Reshaping a nanobody against an EthD family reductase

The target was an EthD family reductase from an unclassified Desulfovibrio: MALKVIISYDGTGKDRFDRGYYCKNHIPHVRRVWEPFGLLDIRPFFPGIEREAQGTICISQCVFKDKAAMEAAFAAPGTQELMDDIPNFTDLPMQAGILSAMES

The starting binder was a nanobody, numbered sequentially along its chain: EVQLVESGGGLVQPGGSLRLSCAASGFHFSHYYMSWVRQAPGKGLEWVSYIGLIPEITNYADSVKGRFTISRDNSKNTLYLQMNSLRAEDTASYYCARQRGISPEFDVWGQGTLVTVSS

Folding the sequences together gives this model.
């Protein structure tokens, strides 16, 4: 069963987050590193927050083939290159987690 | 300055619990795998546990599995080790260490915090 991972950055509208670089440079780099390990999709979202308000300013939803694929991707040597690229678009800490949904 | 500072060590009875903290500064904490490594007096270093970029990615030495839990709070630049069911053989100085990816190459170390498990 496919596994979803959420990558997020929290801050305010005043914090640096270069959306252009993220979408045009970082996201394609993520695909190159993780697709061989079973990344099926990655989509960025930029929630609307008021300039002064604290909140989530970027979310990327990653879909992996399964949990083993996700674990292999995050352990891959190229993943550190992705981490080293983050300062090119933000200084905010990265948060990452497996998405759990309420069962209905 | 890149720094790791451990705290939370002390004297505890067998079967007791402690929580260690490691405060990171001077680098992008959320970009690195982190480990706990320990050294008993007069002995070599023993790797204890690591935590990956996703907090659910963890691993433990067999000697501590089921008793120790590693965690991190990237918002606070802090690594934790919850130690339960402590035994005399857990007596050691505990160090946090930074690593690049899953490779056990540790390039930044803290000064350590002493845990003593004794009756």
């Amino acid at each position: 069963m496919a596994l979803k991972v959420i990558i997020s950055y929290d801050g305010t509208g005043k914090d640096r987050f270069d959306r252009g670089y993220y979408c045009k440079n970082h996201i394609p780099h993520v695909r190159r590193v993780w697709e061989p390990f079973g990344l099926l999709d990655i989509r960025p979202f930029f929630p609307g927050i008021e300039r002064e308000a604290q909140g989530t300013i970027c979310i990327s939803q990653c879909v992996f083939k399964d949990k083993a694929a996700m674990e292999a991707a995050f352990a891959a040597p190229g993943t550190q290159e992705l981490m080293d690229d983050i300062p090119n678009f933000t200084d905010l800490p990265m948060q990452a987690g497996i998405l759990s949904a309420m069962e209905s | 300055e890149v720094q790791l500072v451990e705290s939370g060590g002390g004297l505890v009875q067998p079967g007791g619990s402690l929580r260690l903290s490691c405060a990171a500064s001077g680098f992008h904490f959320s970009h690195y795998y982190m480990s706990w490594v320990r050294q008993a007096p007069g002995k070599g270093l023993e790797w204890v546990s690591y935590i990956g970029l996703i907090p659910e990615i963890t691993n433990y030495a067999d000697s501590v599995k089921g008793r120790f839990t590693i965690s991190r709070d990237n918002s606070k630049n802090t690594l934790y080790l919850q130690m339960n069911s402590l035994r005399a053989e857990d007596t050691a100085s505990y160090y946090c260490a930074r690593q690049r990816g899953i490779s056990p190459e540790f390039d930044v170390w803290g000064q350590g915090t002493l845990v003593t498990v004794s009756s």

All structures and binding effects described here were inferred by computation, not observed in experiments.

The first round put phenylalanine in place of the binder's Tyr32, in CDR1, and leucine in place of Glu56, in CDR2. Tyr32 had only grazed the target's Gln80, while Glu56 had rested against its Ile98. Swapped into the starting design, the pair impaired predicted binding. No reliable bound structure emerged, so the cause remained unclear, and the starting sequence stayed on as the working design.

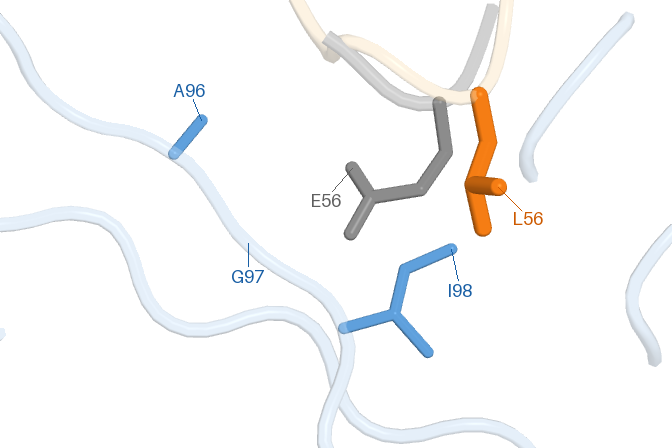
Leucine in place of Glu56 near Ala96, Gly97 and Ile98, with the old side chain in gray, the new one in orange and target residues in blue. Throughout, dashed lines are the polar contacts of just the one model drawn; the text follows the consensus of the predictions, so the two can differ.

Round two tried glycine in place of Ser30 and tyrosine in place of Leu53. Ser30 had touched the target's Met94 and hydrogen bonded to its backbone, and Leu53 had lain against the target's Phe74 and Met83. The variant was predicted to be about as good a binder as the working design, which was retained. Tyr53 kept both contacts, reached Thr79 and hydrogen bonded to Gln80. Gly30, however, held nothing steadily, and the binder's framework residue Asn74 lost its own bond to the Met94 backbone. Gains and losses may have cancelled.

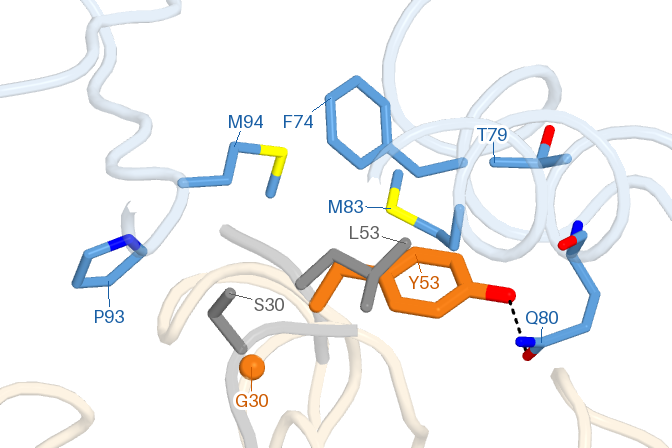
Tyrosine in place of Leu53 and glycine in place of Ser30, with target residues Phe74, Gln80, Met83 and Met94.

Next came tryptophan in place of Tyr32 and serine in place of Pro55, residues that had just brushed the target's Gln80 and Ala96, respectively. Incorporating them reduced predicted affinity, and neither was kept. Trp32 leaned on Gln80, but Ser55 found no lasting partner and the binder's Ile54 lost touch with the target's Met70. Giving up a rigid proline may have loosened CDR2.

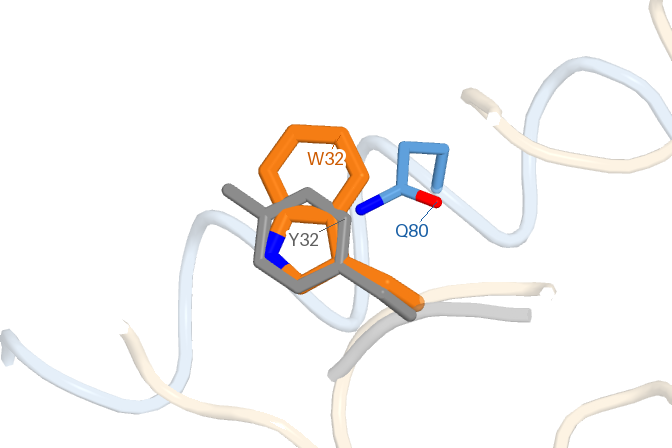
Tryptophan in place of Tyr32, beside the target's Gln80.

Round four placed methionine at the binder's His31 and tryptophan at Ile54. His31 had hydrogen bonded through its backbone to the target's Gln80, bonded to the backbone of Met83, and nestled against Met83, Ile86 and Pro87. Ile54 had touched Val5, Met70 and Phe74. This variant was predicted to bind far less tightly than the working design and was dropped. It had no dependable pose. Methionine lacks histidine's polar ring and tryptophan may have been too bulky, so either could have been responsible.

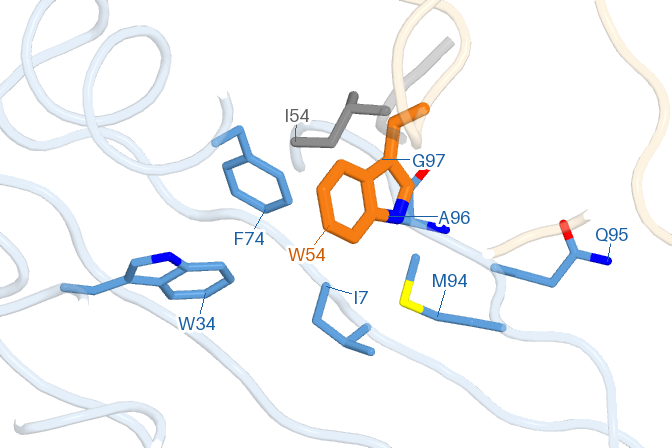
Tryptophan in place of Ile54, laid onto the earlier design's pose near the target's Trp34, Phe74, Met94 and Ala96.

Round five used alanine in place of Ser30, the partner of the target's Met94, and asparagine in place of Tyr32, at the edge of its Gln80. Predicted affinity went sharply down, and the pair was discarded. The complex could not be modelled with confidence. Alanine removed a hydrogen-bonding hydroxyl, but glycine had done so too without a net penalty, so that loss alone was an incomplete explanation. The ring at position 32 may have helped support CDR1.

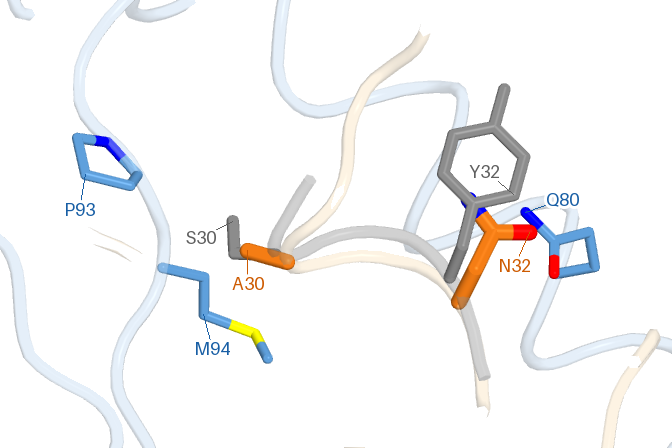
Alanine in place of Ser30 and asparagine in place of Tyr32, with the target's Gln80, Pro93 and Met94.

In round six, isoleucine stood in place of Ser30 and arginine in place of His31, the neighbors that had held the target's Met94 and its stretch from Gln80 to Pro87. Swapped into the working design, they severely impaired predicted binding and were set aside. No convincing pose was found. Two larger side chains may have been hard to fit where compact, polar ones had met the target's backbone.

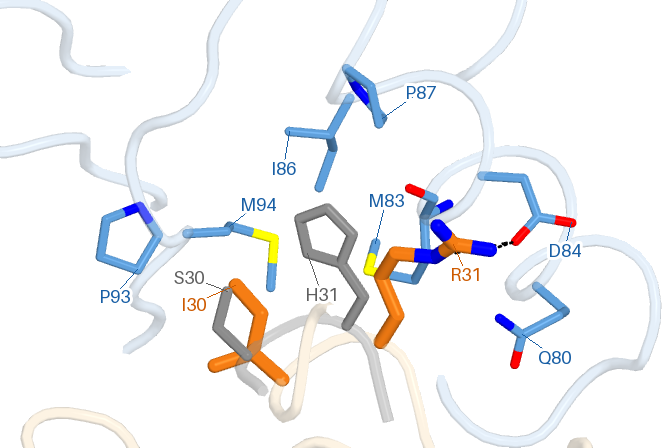
Arginine in place of His31 and isoleucine in place of Ser30, with target residues including Met83, Ile86, Pro87 and Met94.

Round seven introduced asparagine in place of Leu53 and, in CDR3, glutamine in place of Arg100. The leucine had covered the target's Phe74 and Met83, while the arginine had lain along Gln80 and formed a salt bridge with Asp84. The variant was a much worse predicted binder, so the working design stood. Its placement was uncertain, but putting an amide against a greasy patch and removing a charge pair were both plausible costs.

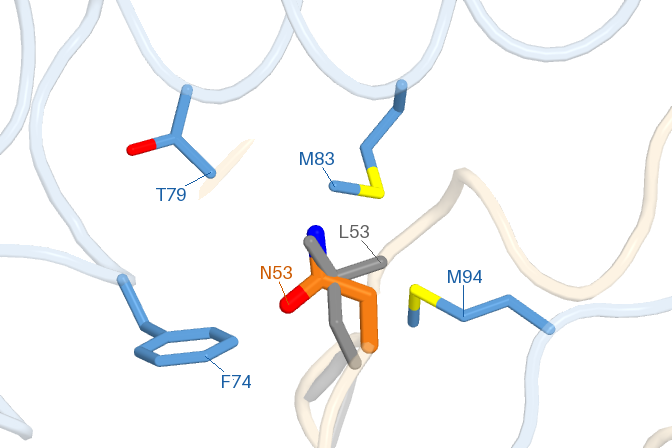
Asparagine in place of Leu53, near the target's Phe74, Thr79, Met83 and Met94.

Round eight brought histidine in place of Tyr33, which had hydrogen bonded to the backbone of the target's Phe74, and valine in place of Ile54, which had touched Val5, Met70 and Phe74. Incorporating them boosted predicted affinity, and the variant became the working design. His33 hardly reached Phe74, while Val54 sat against Phe74, Gly97 and Ile98. The binder's Glu56 gained a hydrogen bond to the Ile98 backbone, and its Ile57 moved from Phe74 to Met70. The shorter valine perhaps let CDR2 settle along the target's strand.

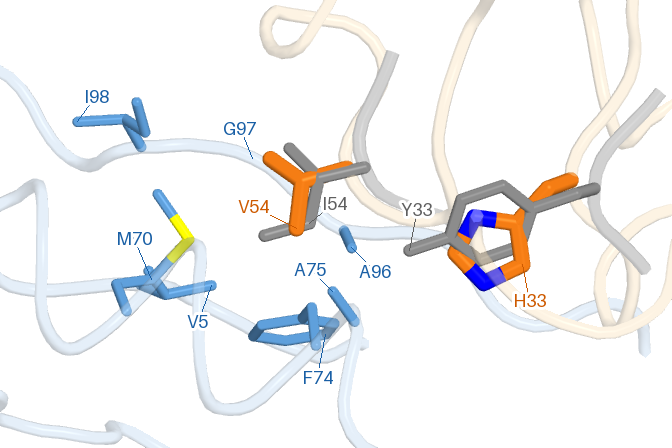
Valine in place of Ile54 and histidine in place of Tyr33, with target residues including Met70, Phe74, Gly97 and Ile98.

Round nine put isoleucine back in place of Val54, then against the target's Phe74, Gly97 and Ile98, and phenylalanine in place of Ile102, which had touched its Ala75. The variant was predicted to bind less tightly than the working design and was not kept. Phe102 still met only Ala75. Ile54 regained Val5 and Met70, but the binder's Glu56 lost its bond to the Ile98 backbone, suggesting that extra bulk at position 54 came at a neighbor's expense.

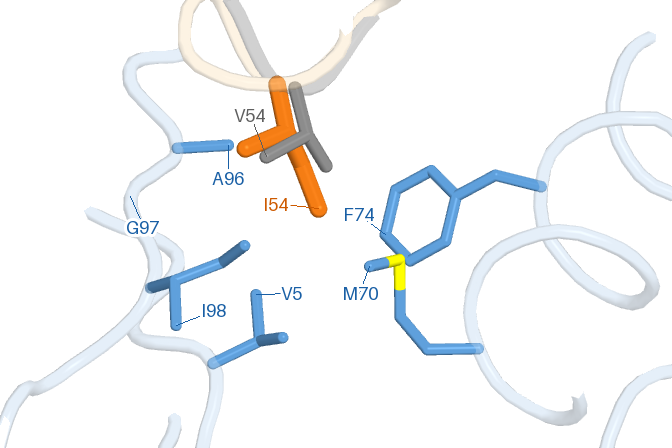
Isoleucine in place of Val54, among target residues including Val5, Met70, Phe74 and Ile98.

Round ten tested phenylalanine in place of both His31 and Ile57. The histidine had gripped the target around Met83, and the isoleucine had touched its Met70 and Glu71. Predicted affinity fell steeply, leaving the working design unchanged. No trustworthy pose resulted. Like methionine and arginine, phenylalanine may have failed to match histidine's combination of shape and hydrogen bonding, although crowding at position 57 was also possible.

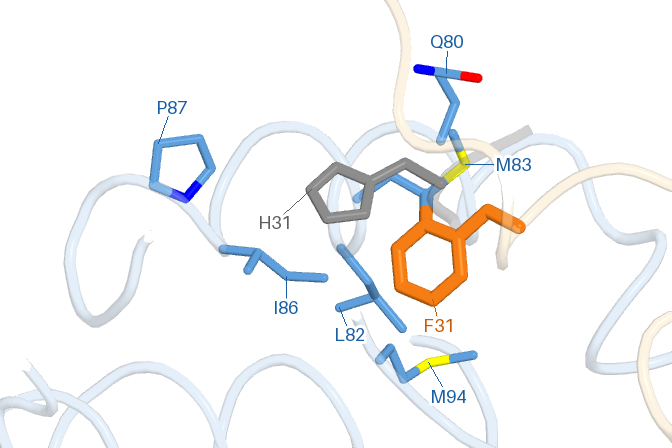
Phenylalanine in place of His31, with target residues including Gln80, Met83, Ile86 and Pro87.

Round eleven placed isoleucine at the binder's Pro55, which had skimmed the target's Ala96, and proline at Ile102, the partner of its Ala75. Swapped into the working design, the substitutions boosted predicted binding, and both were carried forward. Pro102 kept the Ala75 contact, and Ile55 formed a backbone-to-backbone hydrogen bond with Ala96. The binder's Val54 also gained Ala96, and its Glu56 gained Gly97. Serine at position 55 had made no such bond, so removing proline was apparently not enough. A branched side chain that favors an extended backbone, or the valine now next door, may have helped.

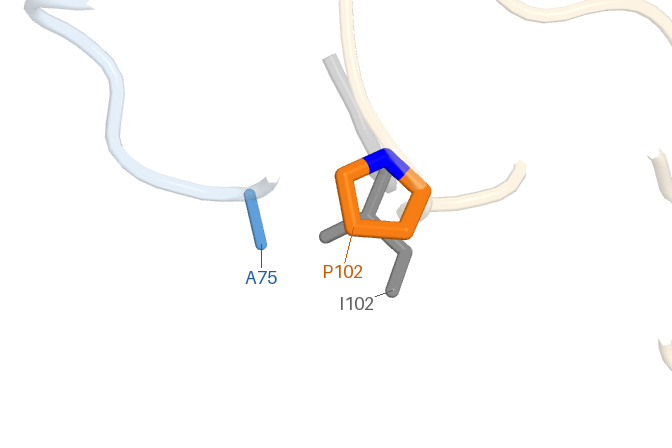
Proline in place of Ile102, beside the target's Ala75.

Round twelve tried leucine in place of Ser30, by now touching the target's Pro93 as well as Met94, and methionine in place of Leu53, still against its Phe74 and Met83. The variant was predicted to be a far worse binder than the working design and was abandoned. Its pose could not be established. Methionine preserved the hydrophobic character of position 53, which cast some suspicion on the larger, nonpolar residue at position 30.

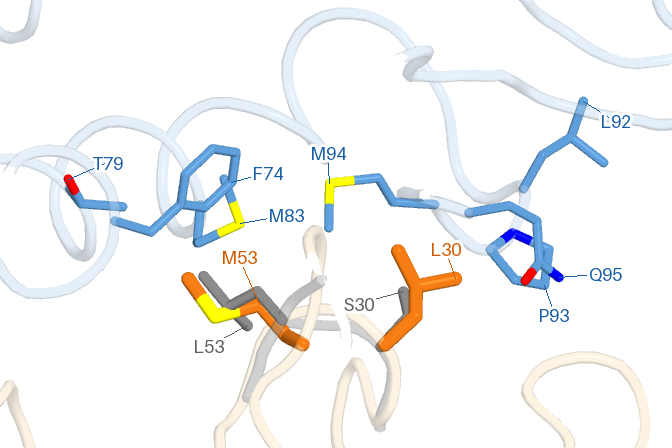
Methionine in place of Leu53 and leucine in place of Ser30, laid onto the earlier design's pose near the target's Phe74, Met83, Pro93 and Met94.

Round thirteen combined isoleucine in place of Val54 with asparagine in place of Ile57. The valine had touched the target's Phe74 and Ala96 through Ile98, and the isoleucine its Met70 and Glu71. Incorporating the pair reduced predicted affinity, so the working design stayed. Asn57 touched only Met70. Ile54 again reached Val5 and Met70, and again a neighbor lost a hydrogen bond, this time the one from the binder's Ile55 to Ala96. The repetition suggested that isoleucine disturbed the fit along the strand.

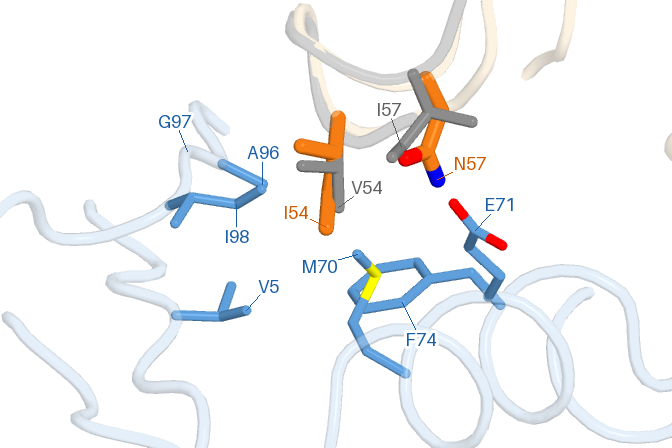
Isoleucine in place of Val54 and asparagine in place of Ile57, with target residues including Val5, Met70, Phe74 and Ala96.

Round fourteen put tyrosine in place of both Ser30, bonded to the target's Met94 backbone, and Arg100, paired with its Asp84. This variant was predicted to bind much less tightly and was not adopted. Tyr30 touched Ile86, Pro93 and Met94 without the hydrogen bond, and Tyr100 kept Gln80 without the salt bridge. The binder's His31 also lost Ile86 and Pro87, as though the new ring beside it had pushed it aside.

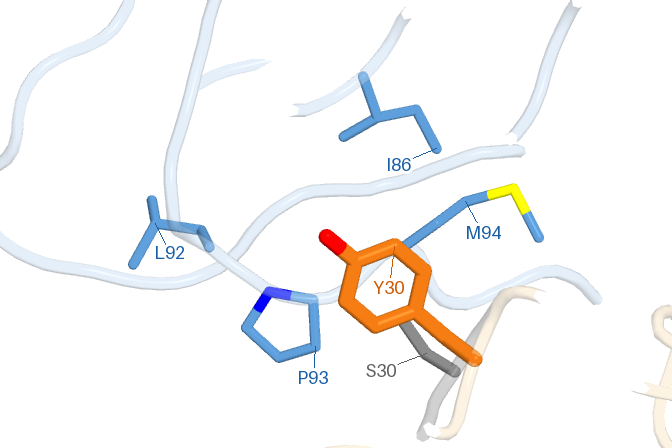
Tyrosine in place of Ser30, with the target's Ile86, Leu92, Pro93 and Met94.

Round fifteen used tryptophan in place of His33, which had barely reached the target's Phe74, and valine in place of Ile57, which had touched its Met70 and Glu71. Predicted affinity went up, and this became the working design. Trp33 lay against Ala75, while Val57 kept Met70 and gave up Glu71. The broad ring may have covered helix surface that histidine left open, though the substitutions were not tested separately.

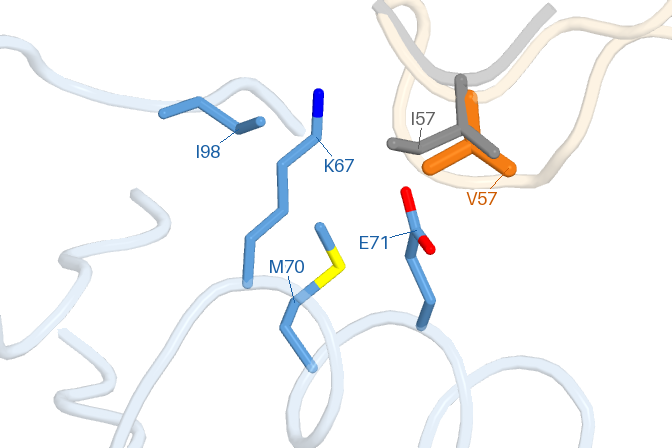
Valine in place of Ile57, near the target's Lys67, Met70, Glu71 and Ile98.

Round sixteen paired alanine in place of Ser30, which had held the target's Pro93 and Met94, with arginine in place of Leu53, which had covered its Phe74 and Met83. Swapped into the working design, they greatly impaired predicted binding and were left out. No credible pose emerged. A charge against that hydrophobic patch was a likely cost, possibly compounded by losing serine's hydroxyl.

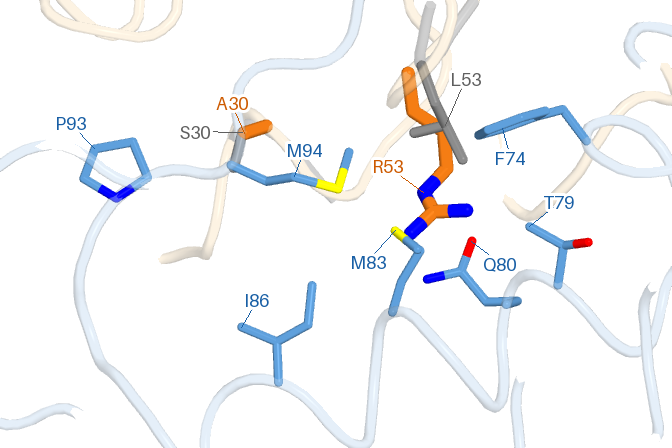
Arginine in place of Leu53 and alanine in place of Ser30, laid onto the earlier design's pose near the target's Phe74, Met83, Pro93 and Met94.

The best design was therefore the one from round fifteen, with Trp33, Val54, Ile55, Val57 and Pro102. It was predicted to bind far better than the start, through a confidently modelled interface.

Its sequence was: EVQLVESGGGLVQPGGSLRLSCAASGFHFSHYWMSWVRQAPGKGLEWVSYIGLVIEVTNYADSVKGRFTISRDNSKNTLYLQMNSLRAEDTASYYCARQRGPSPEFDVWGQGTLVTVSS

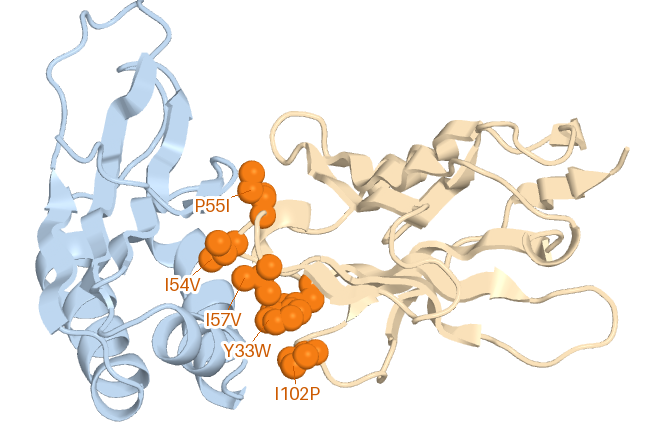
The whole final complex, with the target in pale blue, the binder in pale orange and side chains that differ from the start as orange spheres.

For this target, the predictions favored keeping the binder's polar anchors: Ser30 and Asn74 bonded to the Met94 backbone, His31 fitted against Met83, Ile86 and Pro87, and Arg100 paired with Asp84. In CDR2 they favored modest hydrophobic side chains, with Leu53 over the target's Phe74 and Met83, Val57 on Met70, and a small Val54 alongside the hydrogen bonds from Ile55 and Glu56 to the backbone of the Ala96 to Ile98 strand. Around the target's Ala75, they favored the nonpolar surfaces of Trp33 and Pro102.

They disfavored variants with bulk at binder positions 30 or 54, asparagine or arginine at 53, or replacements for His31, Tyr32 or Arg100. Because substitutions always came in pairs, these preferences were inferred from patterns across rounds. The broadest was that touching more of the target tended not to improve predicted binding when it cost a hydrogen bond to the target's backbone.